Fitting a minibinder to a bacterial lysozyme

The binder in this story began on a patch of short strands and loops, where tryptophan, tyrosine and leucine side chains lie among polar neighbors. That patch belongs to a lysozyme from Burkholderiaceae, and the 72-residue minibinder covered it with two helices and its N-terminal loop. All structures and outcomes here were computed, with nothing measured in a lab.

The target sequence: MGSDPGIDPTDGADPSSDSSGGFDIASIFGGAFGGGGNMQLSDAGLQAIADREGFSATPYWDHKGYSIGYGHLMTLGENYTSVTQDQARALLLQDAAIAVRAVNSSVSVSLTQNQFDALVSFAYNVGVGAFKSSTLVKLLNQGDYADVGAQLARWNQASGAVSAALVARRQSEAQQFYA

The starting binder: QFSIEQLRSMIEPPERGLASLRAEYKRVSQASDDGDSDGADQRFDRIEELKYQIENALRMLTYLRRQLEAAQ

The two are predicted to dock like this:
């Protein structure tokens, strides 16, 4: 019963079915950086991601490989036999850094800390490529903060079927965004 | 760092997953999409996802089996 390590790329409403996931250098230089923010994940935001991912002290298999802690996908050179929650939080902070950068670079409108933290959780879970290309980000950049919850709710499938865990996660992220 | 017992237990899930993924890959690849061009795009995306997952399982098995061999 591992955390949901990824979003079903077949979520049909989002035009960004690109699963490449890599850091997009072009977003840094594109037209004077649309986002431009320098926010950081708060301790509460990090803890919220940890709670959503769930904790495993030992490695568990999913289709992408072995994970440990709060959803840390182990590289082939990593031999973590176990982690403490403190170690898992440190790994999560490292893993979330690319999502933090994605939110800062992609969102051009002002965000509260709660809004930022929620979007980082979402970007971490669905992947930065899907986040950057999402209708959510497009609408938010037009000033439509109100629709974010509905846009989050669309990301609720794993392996081609609605996942109760993802439904709950999106509701939690929406609550955080509007808190 | 993994013990022999841990390595043996870690090999089983990707082995089981690989068998299941290969069966699905064969099923999806052999499904006819004659006259259904819209279905061909969805099938292509699923095939690419399955290839990625199969490759990940194979890489992990190769790594774990080498670690197990070295530990024995």

A script chose the mutations, always in the binder. Each variant was built on, and compared with, the best design so far, called the baseline.

The first variant changed Pro13 to Lys in the first helix and Gln53 to Tyr in the second. The proline had rested on the target's Trp61, and the glutamine on its His63. The result was a poorer predicted binder. Both new residues kept those partners and Tyr53 added the target's Lys64, but the binder's Ala57 and Met60 lost Trp61, suggesting a looser fit around that ring.

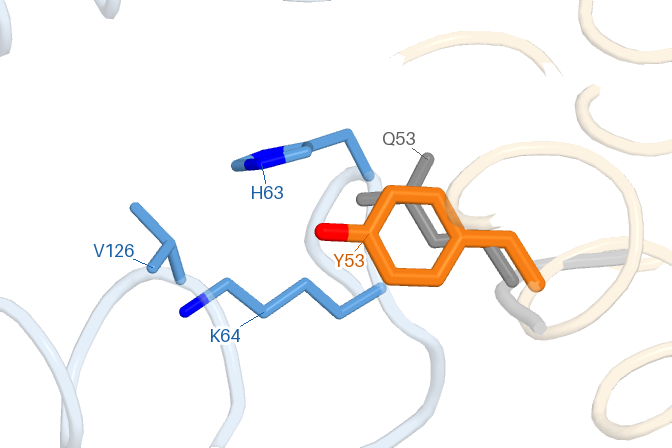
Gln53 to Tyr near the target's His63, Lys64 and Val126, with the old side chain gray, the new one orange and target residues blue. Here and below, any dashes link polar atoms that lie close in one sampled model; the text counts only contacts that most of the models share.

Pro13 to Lys was then combined with Arg59 to Ile and Tyr63 to Ser. Pro13 had touched the target's Trp61, Arg59 had grazed its Leu76, and Tyr63 had lain against Leu76, hydrogen bonding to that backbone and to Asn79. This too was a poorer predicted binder. Ile59 settled against Leu76, but the tyrosine's bonds vanished, and Ala57 and Met60 again left Trp61. The shared lysine is a suspect, though it was never tested alone.

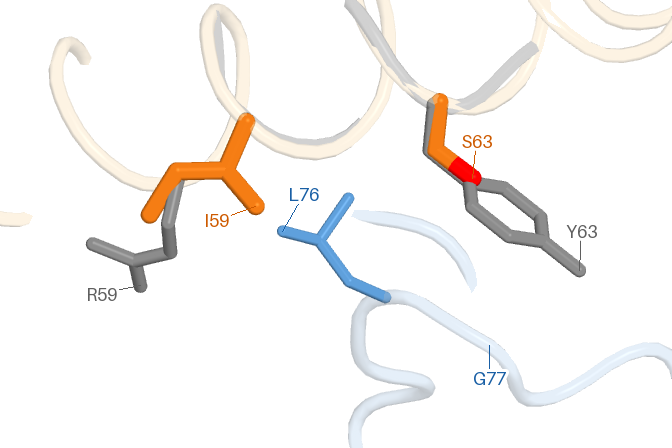
Tyr63 to Ser and Arg59 to Ile beside the target's Leu76 and Gly77.

Gln53 to Tyr came next by itself, at the contact with the target's His63. Predicted binding was essentially unchanged. The tyrosine simply took over the glutamine's partner.

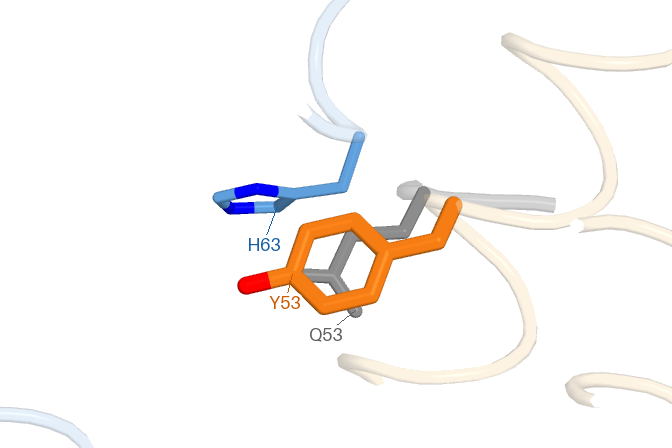
Gln53 to Tyr beside the target's His63.

Another variant carried Glu49 to Leu, Met60 to Gln and Tyr63 to Ser, all in the second helix. Glu49 had no lasting partner, Met60 touched the target's Trp61, Tyr66 and Leu76, and Tyr63 bonded to its Leu76 and Asn79. This was a better predicted binder and became the baseline. Leu49 reached the target's Val126 and Trp155, a nonpolar spot suited to leucine, while Gln60 hydrogen bonded to the backbone of its Tyr66 and Met74, which a methionine side chain is ill equipped to do. Together these gains probably outweighed the tyrosine's lost bonds.

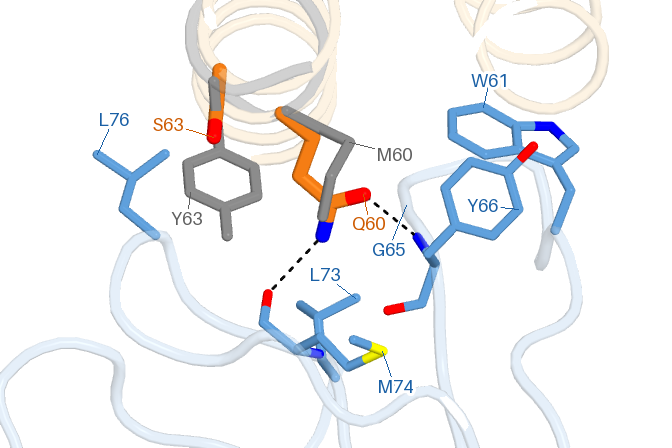
Met60 to Gln and Tyr63 to Ser near the target's Trp61, Tyr66, Met74 and Leu76.

Met10 to Val, Asp41 to Asn and Gln60 to Pro followed. Met10 had lain against the target's Tyr66, Asp41 against its Thr135, and Gln60 had bonded to the backbone of Tyr66 and Met74. The variant was a much poorer predicted binder, with no reliable placement on the target. Proline cannot supply those bonds and tends to disrupt a helix, making it a plausible cause among the three.

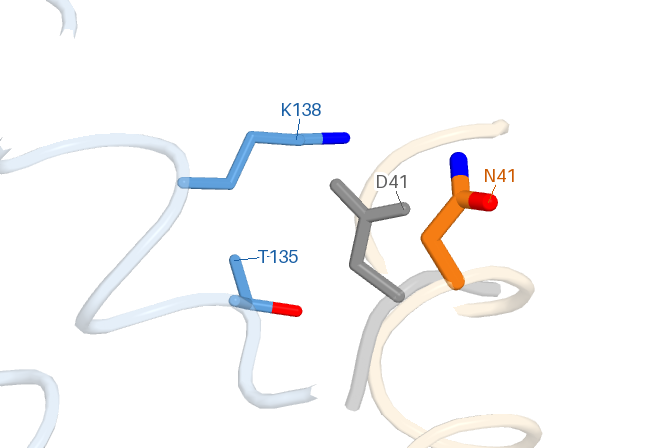
Asp41 to Asn near the target's Thr135 and Lys138, with the variant overlaid on the earlier pose.

Leu21 to Met was paired with Leu49 to Asn. Leu21 had only brushed the target's His63, whereas Leu49 sat against its Val126 and Trp155. The pair made a poorer predicted binder. Met21 found the target's Ser159, but Asn49 kept only Trp155, consistent with a polar amide being a poor match for that greasy spot.

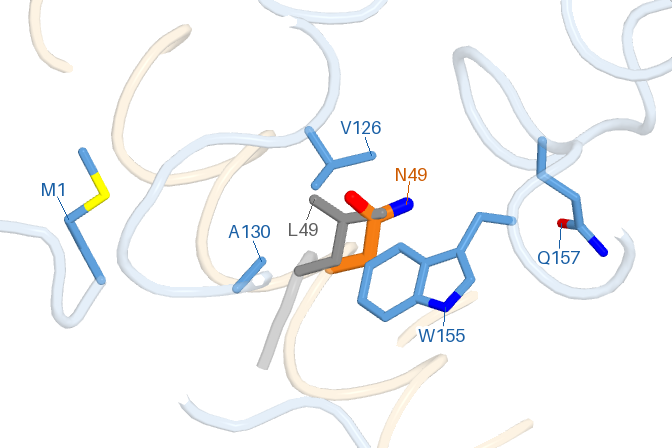
Leu49 to Asn near the target's Val126, Ala130 and Trp155.

Gln53 to Tyr returned alone, on a baseline where the glutamine now touched the target's Lys64. This time it gave a better predicted binder and was kept. The ring spanned the target's His63 and Lys64, and the neighboring binder residue Tyr52 gained contact with the target's Val126. The same mutation had been neutral earlier, so its value apparently depended on how the surrounding helix was seated.

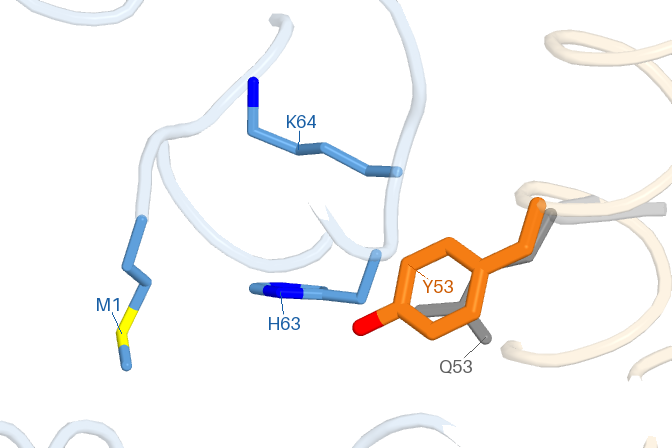
Gln53 to Tyr beside the target's His63 and Lys64.

Next came Phe44 to Trp and Glu55 to Asp. Phe44 had rested on the target's Ser133, and Glu55 had skimmed its Ile7. The outcome was a poorer predicted binder. Neither replacement held a steady contact, the binder shifted, and its Asp41 lost the target's Thr135 and a salt bridge to Lys138. The larger ring may not have fitted.

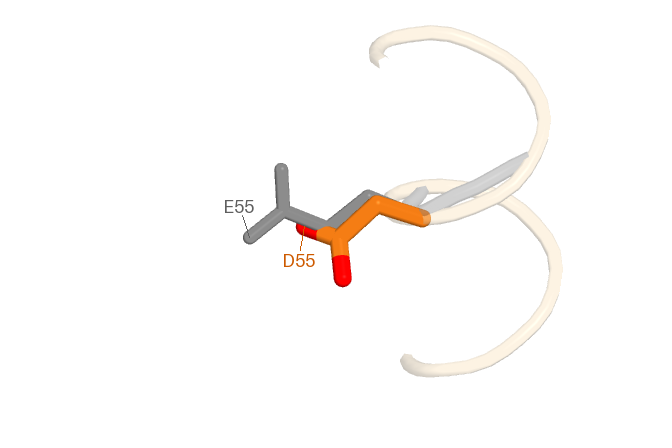
Glu55 to Asp, with no target residue close enough to draw.

Arg66 to Glu reversed the charge of a binder residue that just reached the target's Leu76. It produced a poorer predicted binder. Glu66 had no stable partner, and distant contacts made by the binder's Asp41 and Leu49 disappeared. The local contacts do not explain why.

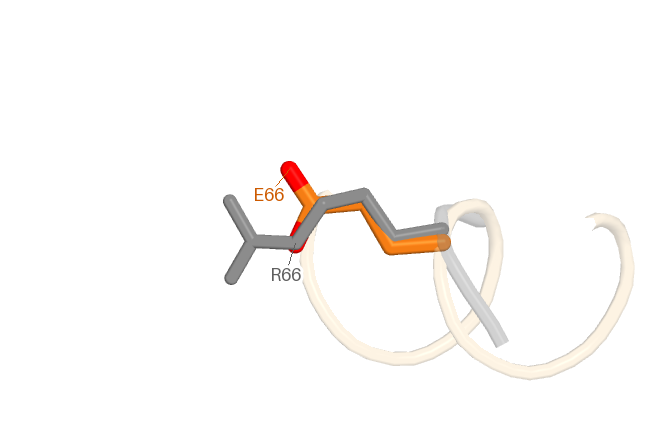
Arg66 to Glu, with no target residue within drawing range.

Tyr52 to Val and Ala57 to Leu were tried together. Tyr52 had covered the target's Val126 and Gly127, while Ala57 hardly reached its Trp61. The variant was a better predicted binder and took over as baseline. Val52 sat against the target's Gly129 and Ala130, Leu57 met Trp61, and the binder's Tyr53 gained a hydrogen bond to the target's His63. Trimming one side chain and extending the other probably let the helix fit more closely.

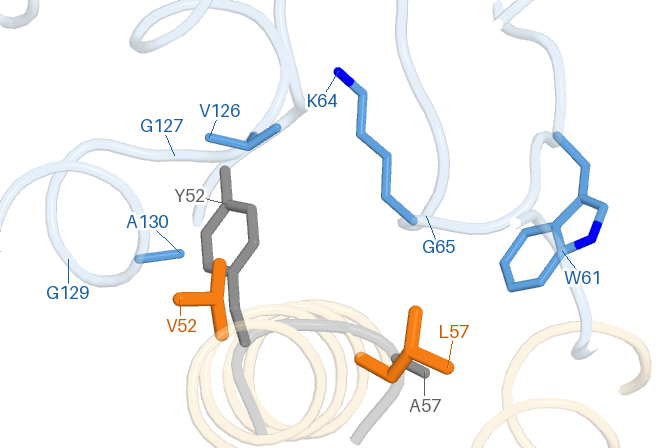
Tyr52 to Val and Ala57 to Leu near the target's Trp61, Val126, Gly129 and Ala130.

The following variant combined Met10 to Phe, Asp45 to Ser and Tyr53 to Arg. Met10 had touched the target's Tyr66 and Tyr53 its His63 and Lys64, while Asp45 had hydrogen bonded to its Thr135 between contacts with Ser134 and Trp155. It was a far poorer predicted binder, and its position on the target was uncertain. With three contact sites altered at once, the blame cannot be assigned.

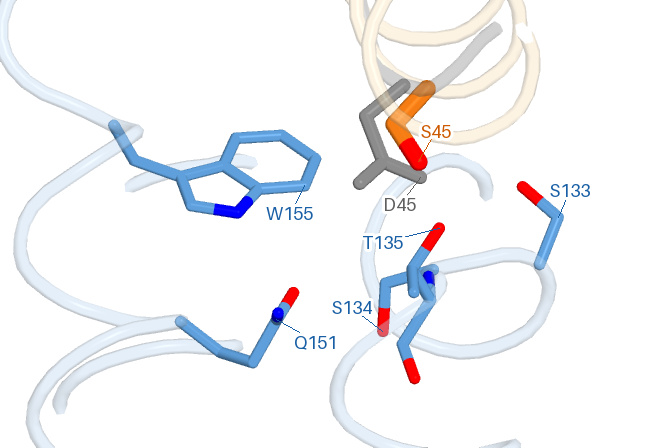
Asp45 to Ser near the target's Ser134, Thr135 and Trp155, with the variant overlaid on the earlier pose.

Met10 to Val was then paired with Gln60 to Trp. Both old residues had touched the target's Tyr66, and Gln60 also bonded to the backbone there and at Met74. Again the result was a much poorer predicted binder without a trustworthy pose. A bulky indole is unlikely to reproduce the amide's bonds, although Val10 could also be responsible.

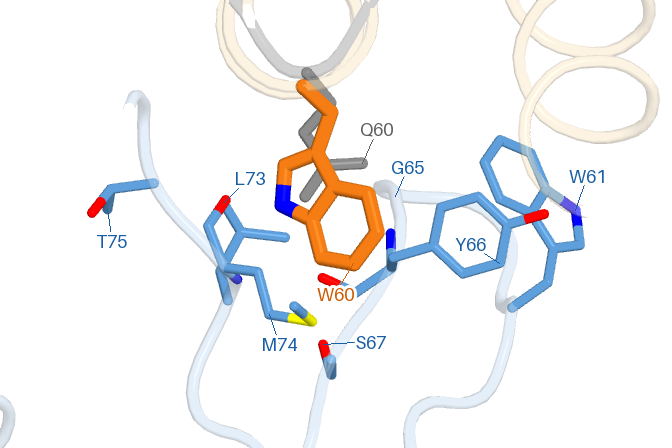
Gln60 to Trp near the target's Gly65, Tyr66 and Met74, with the variant overlaid on the earlier pose.

Asp41 to Glu, Gln42 to Ala and Gln60 to Met came as a set. Asp41 had touched the target's Thr135, Gln42 had grazed its Arg154, and Gln60 held the backbone of its Tyr66 and Met74. These made a far poorer predicted binder. Glu41 formed a salt bridge with Arg154 and Met60 reached the target's Trp61, but the backbone bonds were gone. The extra nonpolar contact seemingly could not replace them.

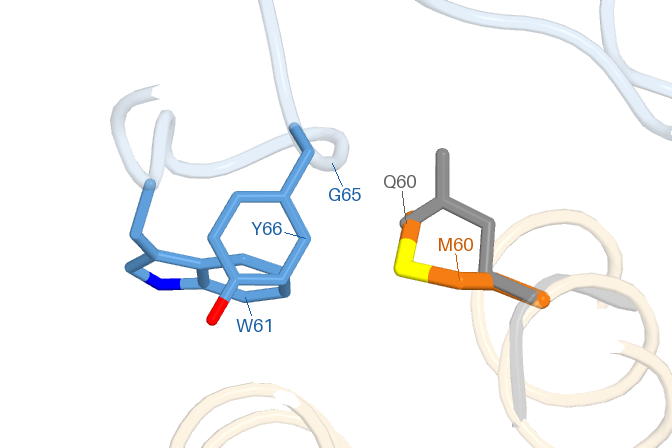
Gln60 to Met beside the target's Trp61, Gly65 and Tyr66.

Ser20 to Glu altered a first-helix residue with no regular target contact. The variant was neither a better nor a poorer predicted binder, and the baseline stayed. Glu20 found no partner either, which probably explains the indifference.

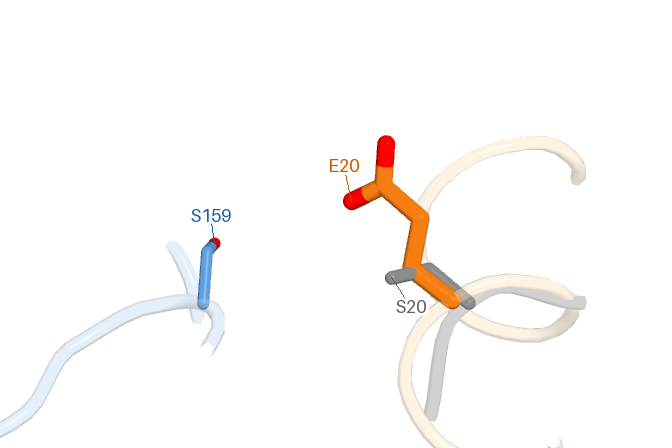
Ser20 to Glu near the target's Ser159.

Pro14 to Val, Phe44 to His and Leu64 to Phe touched both helices. Pro14 had lain against the target's Trp61 and Tyr66, Phe44 against its Ser133, and Leu64 against Tyr66. This combination was a better predicted binder and became the baseline. His44 hydrogen bonded to the backbone of Ser133, which phenylalanine's ring cannot do. Val14 and Phe64 touched Tyr66, now joined by the binder's Pro13. Either the new bond or snugger packing around Tyr66 could account for the gain.

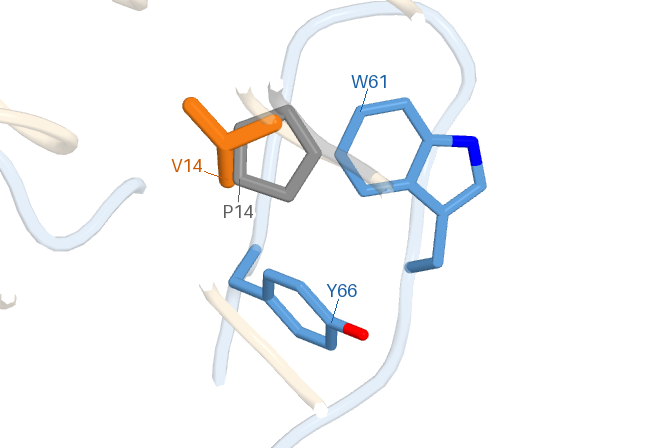
Pro14 to Val beside the target's Trp61 and Tyr66.

Pro13 to Gly was tested with Asp45 to Ile. Pro13 had contacted the target's Trp61 and Tyr66, and Asp45 had hydrogen bonds to its Thr135 and a salt bridge to its Arg154. The variant was a much poorer predicted binder. The pose moved, Gly13 scarcely reached the rings, and Ile45 lay against the target's Arg154 and Trp155 without polar bonds. Both losses probably mattered.

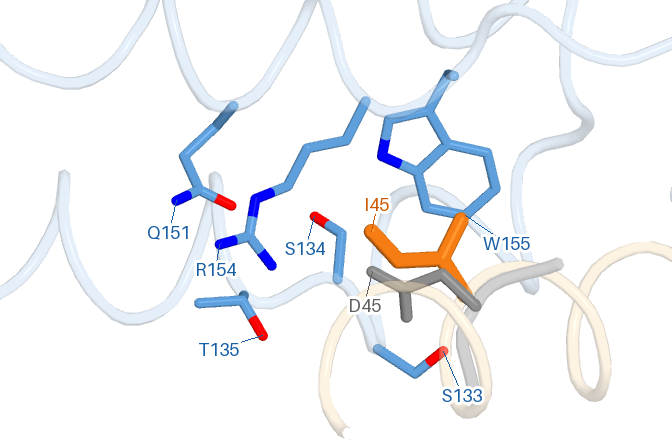
Asp45 to Ile near the target's Thr135, Arg154 and Trp155.

Asp45 to Ser was also tried with Arg59 to Lys. Asp45 had engaged the target's Ser134, Thr135, Arg154 and Trp155, while Arg59 leaned on its Thr75. This was a far poorer predicted binder as well. The binder shifted, Ser45 lost all steady contact, and Lys59 only grazed the target's Leu76. Serine is likely too short, and lacks the charge, to stand in for the aspartate.

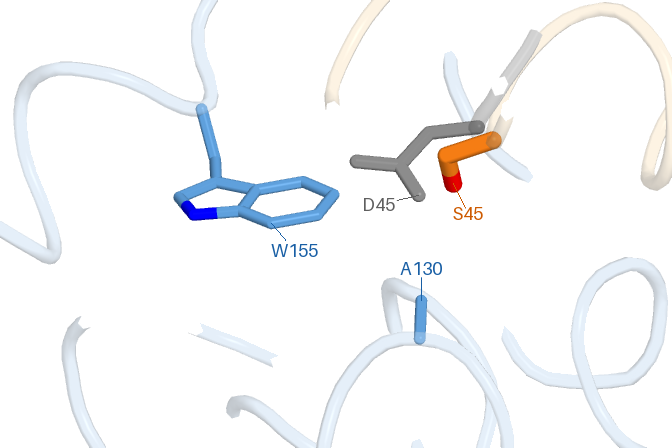
Asp45 to Ser near the target's Ala130 and Trp155.

The best design overall was therefore the baseline that introduced Val14, His44 and Phe64, and it also carried Leu49, Val52, Tyr53, Leu57, Gln60 and Ser63. It was a far better predicted binder than the start, with a confidently modelled interface.

Its sequence: QFSIEQLRSMIEPVERGLASLRAEYKRVSQASDDGDSDGADQRHDRIELLKVYIENLLRQLTSFRRQLEAAQ

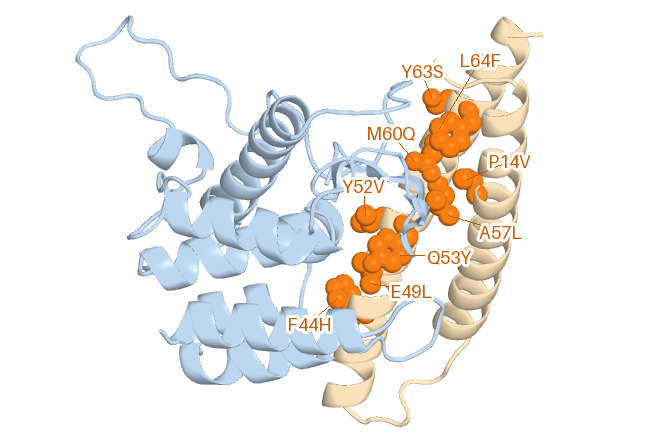
The final complex, with the target pale blue, the binder pale orange and side chains that differ from the start shown as orange spheres.

For this target, the predictions favor a binder that holds both the original strand-and-loop patch and the neighboring helices. On the patch, they favor Gln60 bonding to the target's backbone at Tyr66 and Met74, Tyr53 across its His63 and Lys64, and nonpolar side chains at binder positions 10, 13, 14 and 64 around its Tyr66. The binder's Phe2 covers the target's Pro59 and Asn79 to Thr81, but was never varied.

On the helical side, they favor Asp45 bonding to the target's Thr135 and Arg154, supported by Asp41 near its Lys138 and His44 at its Ser133. Leucine at binder position 49 suits the target's Val126, Ala130 and Trp155, and a compact valine at 52 suits its Gly129 and Ala130.

They argue against replacing the binder's Asp45, Gln60, Met10 or Pro13, putting a polar residue at 49, enlarging 44 to tryptophan or making 66 acidic. Only the last was tested alone, so the other cautions rest on combinations of mutations.